# Side-chain swaps in a nanobody against the ribonuclease P protein

An isoleucine on one helix of the target, the ribonuclease P protein component from Actinomycetes, lay beneath a cluster of nonpolar nanobody side chains in the starting model. Beside it ran another helix bearing acidic and basic residues. Every structure and binding outcome here was computed, not measured.

Target sequence: MLPAANRLKKKSDFAIALSGRKINSKSFQLFLHRSTENAPPKAGLIVAKSVGNSVVRHRVARKLRHAISPILPLLPNGSLLVARAFPQSASEISSTQLSDEFEAALKKALA

Starting nanobody: DVQLVESGGGLVQPGGSLRLSCAASESISSIRMLAWYRQGPGEQRELVAVIIGDDLRLYADSVKGRFTISRDNAKNMVYLLMSNLRPEDTAVYYCNRNGYGPWGQGTQVTVSS

The predicted pose of the binder on its target:
Amino acid sequence: MLPAANRLKKKSDFAIALSGRKINSKSFQLFLHRSTENAPPKAGLIVAKSVGNSVVRHRVARKLRHAISPILPLLPNGSLLVARAFPQSASEISSTQLSDEFEAALKKALA
Amino acid sequence: DVQLVESGGGLVQPGGSLRLSCAASESISSIRMLAWYRQGPGEQRELVAVIIGDDLRLYADSVKGRFTISRDNAKNMVYLLMSNLRPEDTAVYYCNRNGYGPWGQGTQVTVSS
């Protein structure tokens, strides 16, 4: 689970993040909205039923959180980040492969 | 997993500079993200700087403009150049891939007034 201070909770913040820069990777979309607000960076996940059953969705969510958690505190203040899983994320992609996808996508989003 | 060994710490005056080094036991060219953490007395370990790929660098607000992370893939080294050091930068410094360990012994930086 992401730290509470860095967790997106509000529906309005999700909508704002989804309006930001979009990067498609193999297993997920990454959305990054940046602002000048002096607020800690926040991240959220979208893992819809199209990804799979409850077990599959929890596994995918856990792998995405694992990829996001190490970097989240250093994102610029005012950052809102959303990772939306594709159905392909239900395949047996390792946590290492997913983390590499995330790091590449984040680099593009912050470029 | 790759072993990472920190060095270059020491005693320095406020306003001074140090360069920390992190030697990897094997090639880091395929490792996208590398990071420096620090742990002050009685504090939790905190992320200080990260380099993603060869050129994307992110820093904690407390060190922005003063610290620079870099990597040399040919030498299997990660560096942290610290300038304008302050007493609050006193800590054991660690390098790591992603904060999940394993952790080395670190290198002590002491900034004395």

Numbering runs sequentially along each chain, without an antibody scheme. Swapped residues always belong to the binder, and each candidate was built on and compared with the best design so far.

## 1. Ile52→Leu

Ile52, in CDR2, rested against the target's Ile71 and Lys107. With leucine there, the nanobody was predicted to bind better, and the swap was kept. Leu52 left Ile71 and lay against Glu103, Leu106 and Lys107. Branching farther from the backbone probably suited it to this stretch of helix.

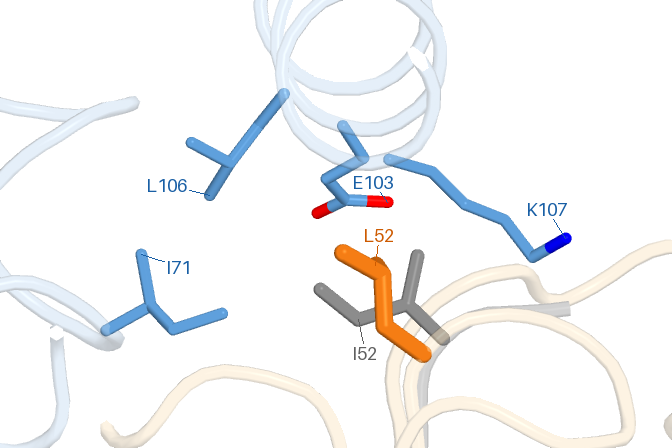
Ile52→Leu beside target Ile71, Glu103, Leu106 and Lys107, with the old side chain gray, the new one orange and target residues blue. Only one of the repeated predictions is pictured each time, with dashes for its possible hydrogen bonds; the text follows the consensus of the predictions, so the two can differ.

## 2. Tyr100→Arg

The binder's Tyr100, in CDR3, touched the target's His66 and Pro70 and hydrogen-bonded to the His66 backbone. The calculation strongly disfavored arginine. Arg100 formed salt bridges with target Asp100 and Glu103, but the binder's Arg32 traded its own bridge to Asp100 for a backbone hydrogen bond. The arginines may have been competing for one acidic patch.

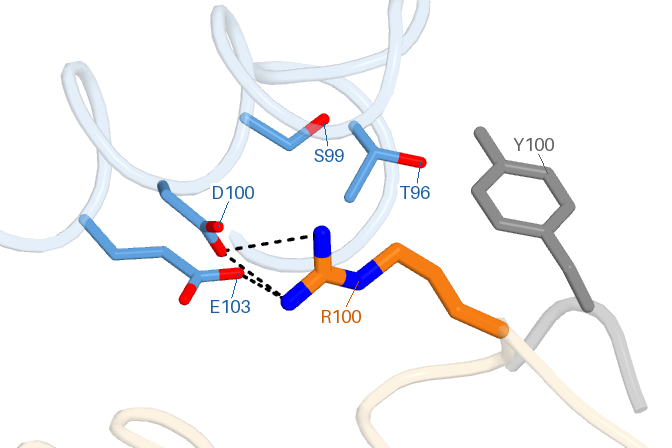
Tyr100→Arg near target Thr96, Ser99, Asp100 and Glu103, with the old binder laid onto the new pose.

## 3. Asn98→Gly

Asn98, also in CDR3, sat against the target's Pro70. Predicted binding was far worse with glycine, and no reliable pose emerged. Removing the side chain may have cost packing and loosened the loop.

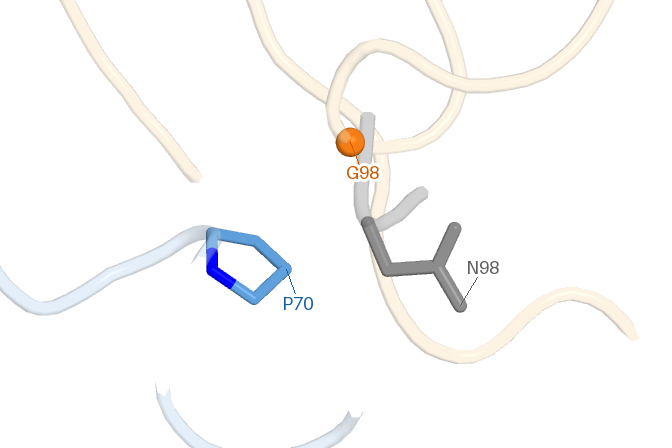
Asn98→Gly with target Pro70.

## 4. Leu56→Met

Leu56, in CDR2, leaned on the target's Lys107 and Leu110. Methionine left predicted binding about the same, so leucine stayed. Met56 kept those partners and reached Ala111, suggesting that extra reach added little here.

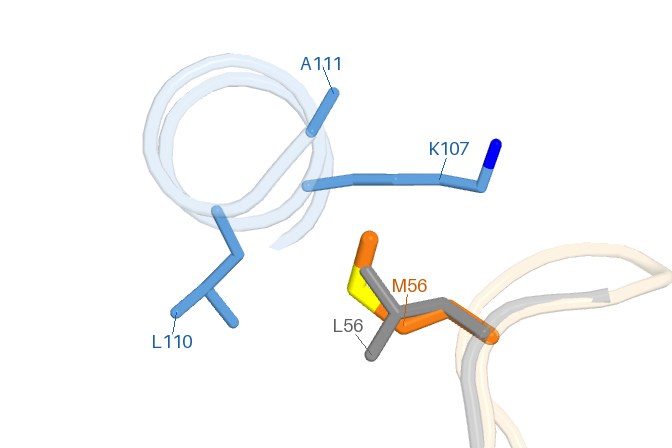
Leu56→Met beside target Lys107, Leu110 and Ala111.

## 5. Asn98→Leu

Leucine replaced the asparagine lying against target Pro70. This candidate was predicted to bind far worse. Leu98 touched Pro70 and Ile71, but the binder's Met33 lost Ile71, Leu52 lost Leu106, and Tyr100 lost its hydrogen bond to His66. The bulkier, nonpolar group apparently unsettled its neighbors.

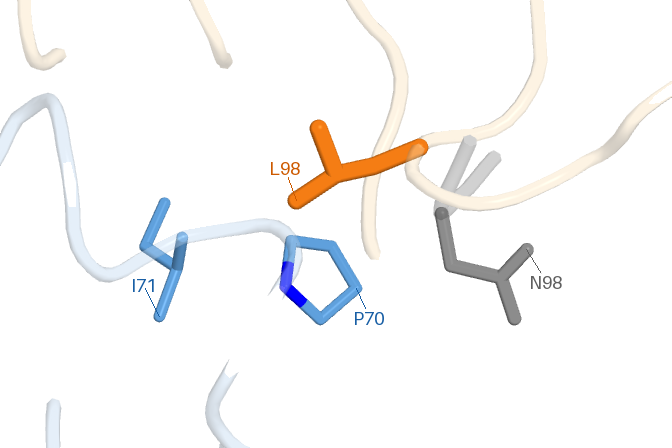
Asn98→Leu next to target Pro70 and Ile71.

## 6. Arg32→Tyr + Tyr59→Ser + Tyr100→Asn

Arg32, in CDR1, paired with the target's Asp100 and touched Glu103 and Ala104. Tyr59, in CDR2, grazed Leu74, while Tyr100 lay on His66 and Pro70. The combination was strongly disfavored by the calculation. It gave no dependable pose, and no single swap could be blamed.

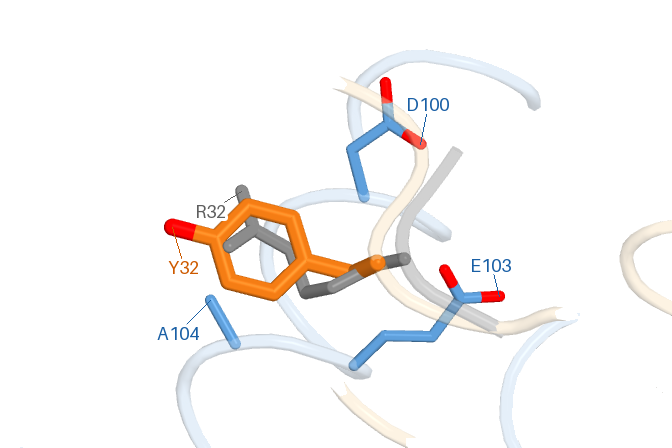
Arg32→Tyr with target Asp100, Glu103 and Ala104.

## 7. Leu58→Glu

Leu58, in CDR2, covered the target's Ile71 and Leu74. The glutamate version was predicted to bind far worse and could not be placed with confidence. A carboxylate pressed onto this nonpolar patch would probably shed water without finding a compensating partner.

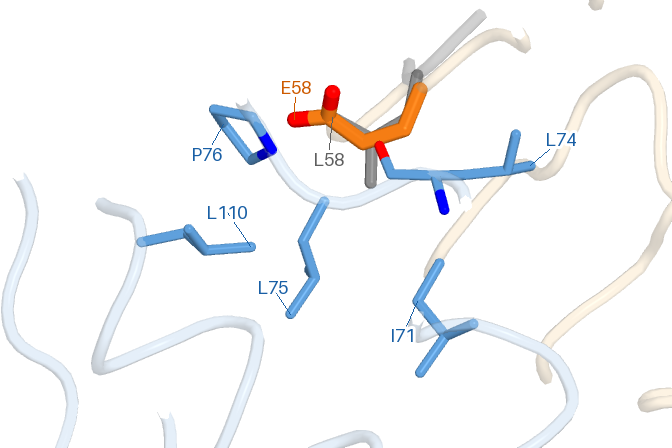
Leu58→Glu with target Ile71, Leu74, Leu75, Pro76 and Leu110.

## 8. Arg32→Asn + Leu56→Ile + Tyr100→Arg

Going in, Arg32 bridged to the target's Asp100, Leu56 touched Lys107 and Leu110, and Tyr100 met His66 and Pro70. The calculation favored this candidate, and all three swaps were carried forward.

Asn32 hydrogen-bonded to Lys107, Ile56 kept leucine's partners, and Arg100 bridged to target Asp100 and Glu103. The binder's Asn98 left Pro70 to hydrogen-bond with Glu103, while Leu52 lost Glu103 and Asp55 lost its salt bridge to Lys107. Arg100 alone had been strongly disfavored, so its context mattered. Removing Arg32 plausibly freed the acidic patch, though a contribution from Ile56 could not be excluded.

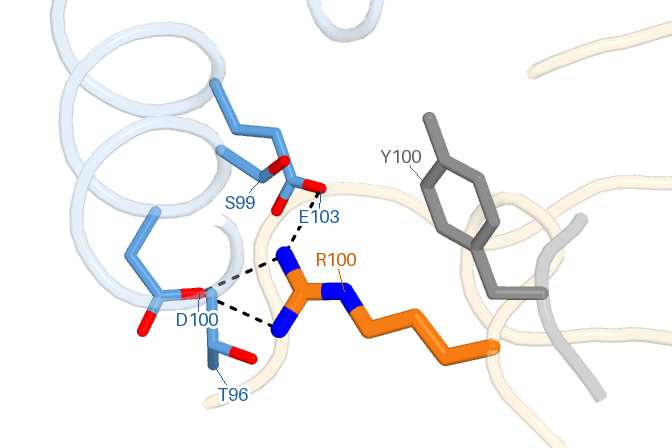
Tyr100→Arg near target Thr96, Ser99, Asp100 and Glu103, with the old binder superimposed on the new pose.

## 9. Asn32→Ser + Ile56→Val + Asn98→His

Asn32 and Asn98 hydrogen-bonded to the target's Lys107 and Glu103, respectively, and Ile56 lay on Lys107 and Leu110. Predicted binding became far worse. Ser32 bonded to Glu103, Val56 held only Leu110, and His98 bonded to Asp100 and Glu103 while touching Ser99. The binder's Arg100 lost its salt bridges, and Met33 lost Ile71. Histidine may have displaced the arginine, but its effect was not isolated.

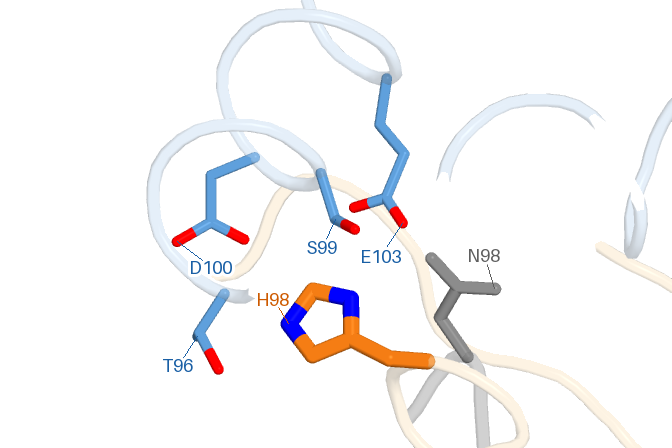
Asn98→His among target Thr96, Ser99, Asp100 and Glu103.

## 10. Asn32→Asp + Leu52→Ile + Arg100→Glu

Asn32 bonded to the target's Lys107, Leu52 touched Leu106 and Lys107, and Arg100 paired with Asp100 and Glu103. The calculation strongly disfavored the set. Asp32 gained a salt bridge to Lys107, but Ile52 lacked the Leu106 contact, and Glu100 turned to hydrogen-bond with His66. Asn98 also lost its bond to Glu103. Reversing the charge beside an acidic patch was a likely cost, although the swaps could not be separated.

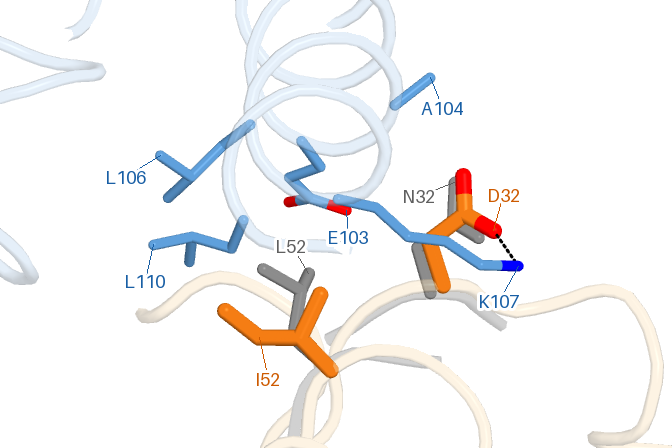
Asn32→Asp and Leu52→Ile along target Glu103, Ala104, Leu106, Lys107 and Leu110.

## 11. Asn32→Leu

Leucine took the place of the amide bonded to target Lys107. The prediction hardly moved, and Asn32 was retained. Leu32 settled against Glu103, Ala104 and Lys107, while the binder's Met33 slipped off Ile71. Packing could apparently stand in for the hydrogen bond.

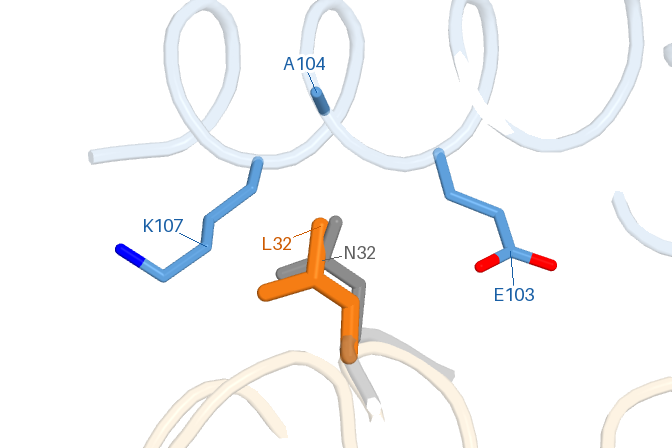
Asn32→Leu beside target Glu103, Ala104 and Lys107.

## 12. Asn98→Asp

Asn98 both touched and hydrogen-bonded to the target's Glu103. With aspartate, the design was predicted to bind worse. Asp98 stayed against Glu103, bringing like charges together in place of the hydrogen bond. Repulsion probably outweighed the contacts that binder Asn32 and Leu52 gained with Ala104 and Glu103.

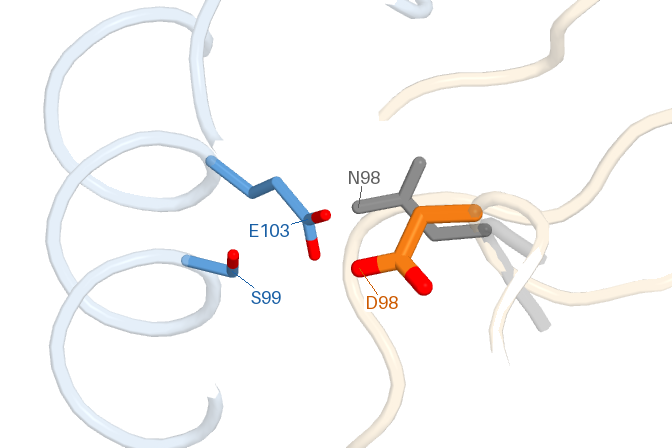
Asn98→Asp near target Ser99 and Glu103.

## 13. Met33→His

Met33, in CDR1, spanned the target's Ile71 and Glu103. Histidine was strongly disfavored by the calculation. His33 hydrogen-bonded to Glu103 but missed Ile71, and the binder's Asn32 switched from Lys107 to the Glu103 backbone. Candidate 11 had lost the Ile71 contact without a predicted penalty, so the trouble may have lain more in fitting a rigid, polar ring where a flexible, nonpolar chain had been.

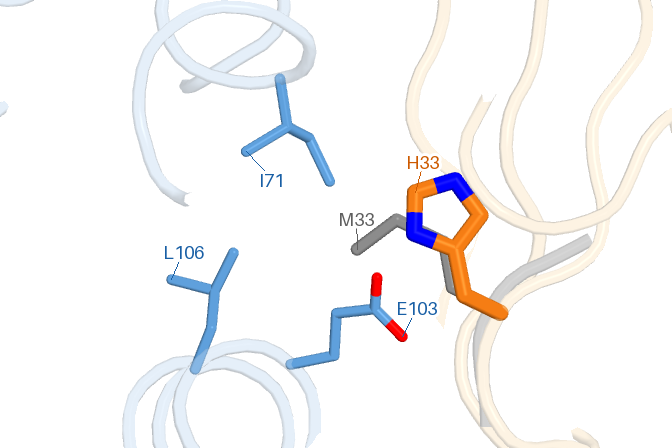
Met33→His with target Ile71, Glu103 and Leu106.

## 14. Gly53→Val + Arg97→Gly + Arg100→Leu

Gly53, in CDR2, brushed the target's Lys107. In CDR3, Arg97 bridged to target Asp100, and Arg100 to Asp100 and Glu103. This candidate was predicted to bind far worse, with no trustworthy pose. Losing the positive charges facing the acidic patch was a plausible cause, though Val53 may have contributed.

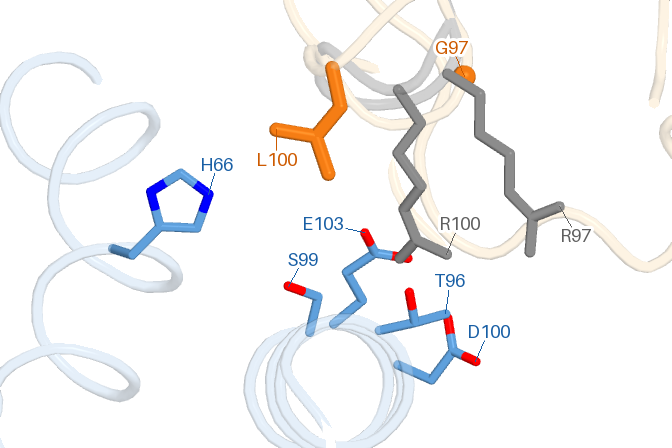
Arg100→Leu and Arg97→Gly near target His66, Thr96, Ser99, Asp100 and Glu103, with the variant laid onto the earlier design's pose.

## 15. Gly53→Lys + Ile56→Val + Tyr59→Leu

Gly53 and Tyr59 made only glancing contact with the target's Lys107 and Leu74, respectively, while Ile56 rested on Lys107 and Leu110. The calculation came out heavily against these swaps and left the pose uncertain. Lys53 might have repelled Lys107 or strained CDR2, but there were no reliable contacts to judge by.

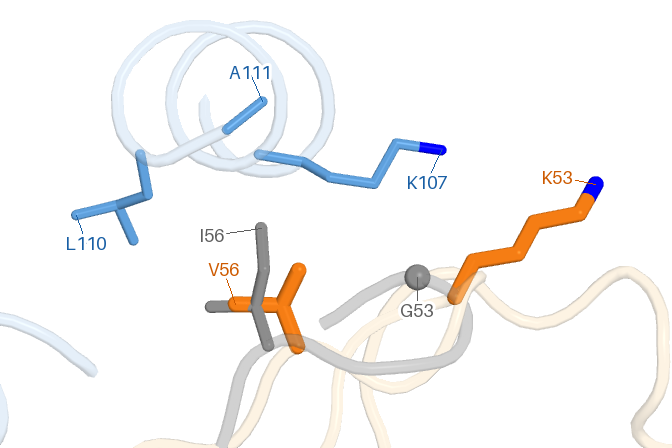
Ile56→Val and Gly53→Lys with target Lys107, Leu110 and Ala111.

## 16. Asn32→Gln

This swap lengthened the side chain bonded to target Lys107 by one methylene. Binding was predicted to be worse. Gln32 kept that bond and Arg100 picked up Ser99, but the binder's Asn98 lost its hydrogen bond to Glu103. The longer amide may have nudged the interface out of register.

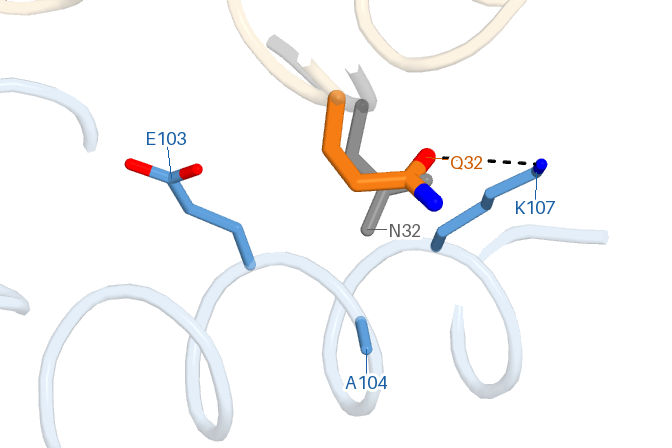
Asn32→Gln beside target Glu103, Ala104 and Lys107.

## The resulting design

Candidate 8 was the best overall, carrying Arg32→Asn + Ile52→Leu + Leu56→Ile + Tyr100→Arg. It had a confidently modelled interface and was predicted to bind far better than the starting nanobody.

Final sequence: DVQLVESGGGLVQPGGSLRLSCAASESISSINMLAWYRQGPGEQRELVAVILGDDIRLYADSVKGRFTISRDNAKNMVYLLMSNLRPEDTAVYYCNRNGRGPWGQGTQVTVSS

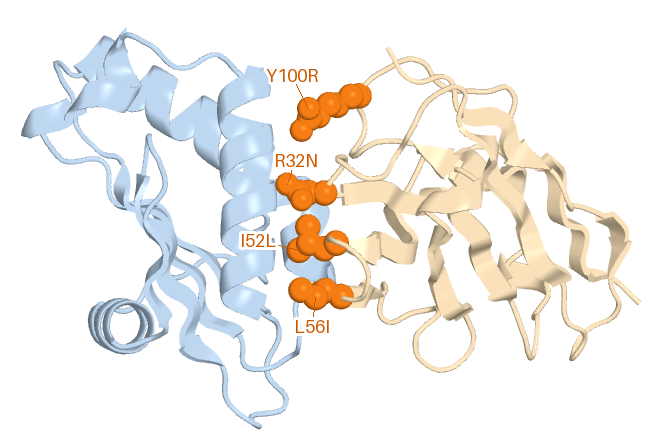
The whole final complex, with the target pale blue, the binder pale orange and side chains that differ from the start as orange spheres.

## What this target wants from a binder

The predictions favored nonpolar cover for the target's Ile71 and Leu74. The binder's framework Leu47 and CDR2 Val50 and Leu58 supplied it, although the first two were never varied, and Met33 reached across from Ile71 to Glu103. Along target Leu106, Lys107 and Leu110, leucine was preferred to isoleucine at binder position 52, while position 56 accommodated leucine, methionine or isoleucine.

At the target's acidic Asp100 and Glu103, the calculation favored binder Arg97 and Arg100 with the neutral amide of Asn98 alongside. Arg100 was favored only in a design that had also given up Arg32 and gained Ile56. In that setting, asparagine and leucine served about equally at position 32.

The predictions argued against glutamate at binder position 58, histidine at 33, glutamine at 32, and glycine, leucine or aspartate at 98. They also cautioned against stripping the CDR3 arginines or enlarging Gly53, though only in combination with other swaps. A new salt bridge or hydrogen bond was no guarantee of better predicted binding, especially when neighboring residues lost their own partners.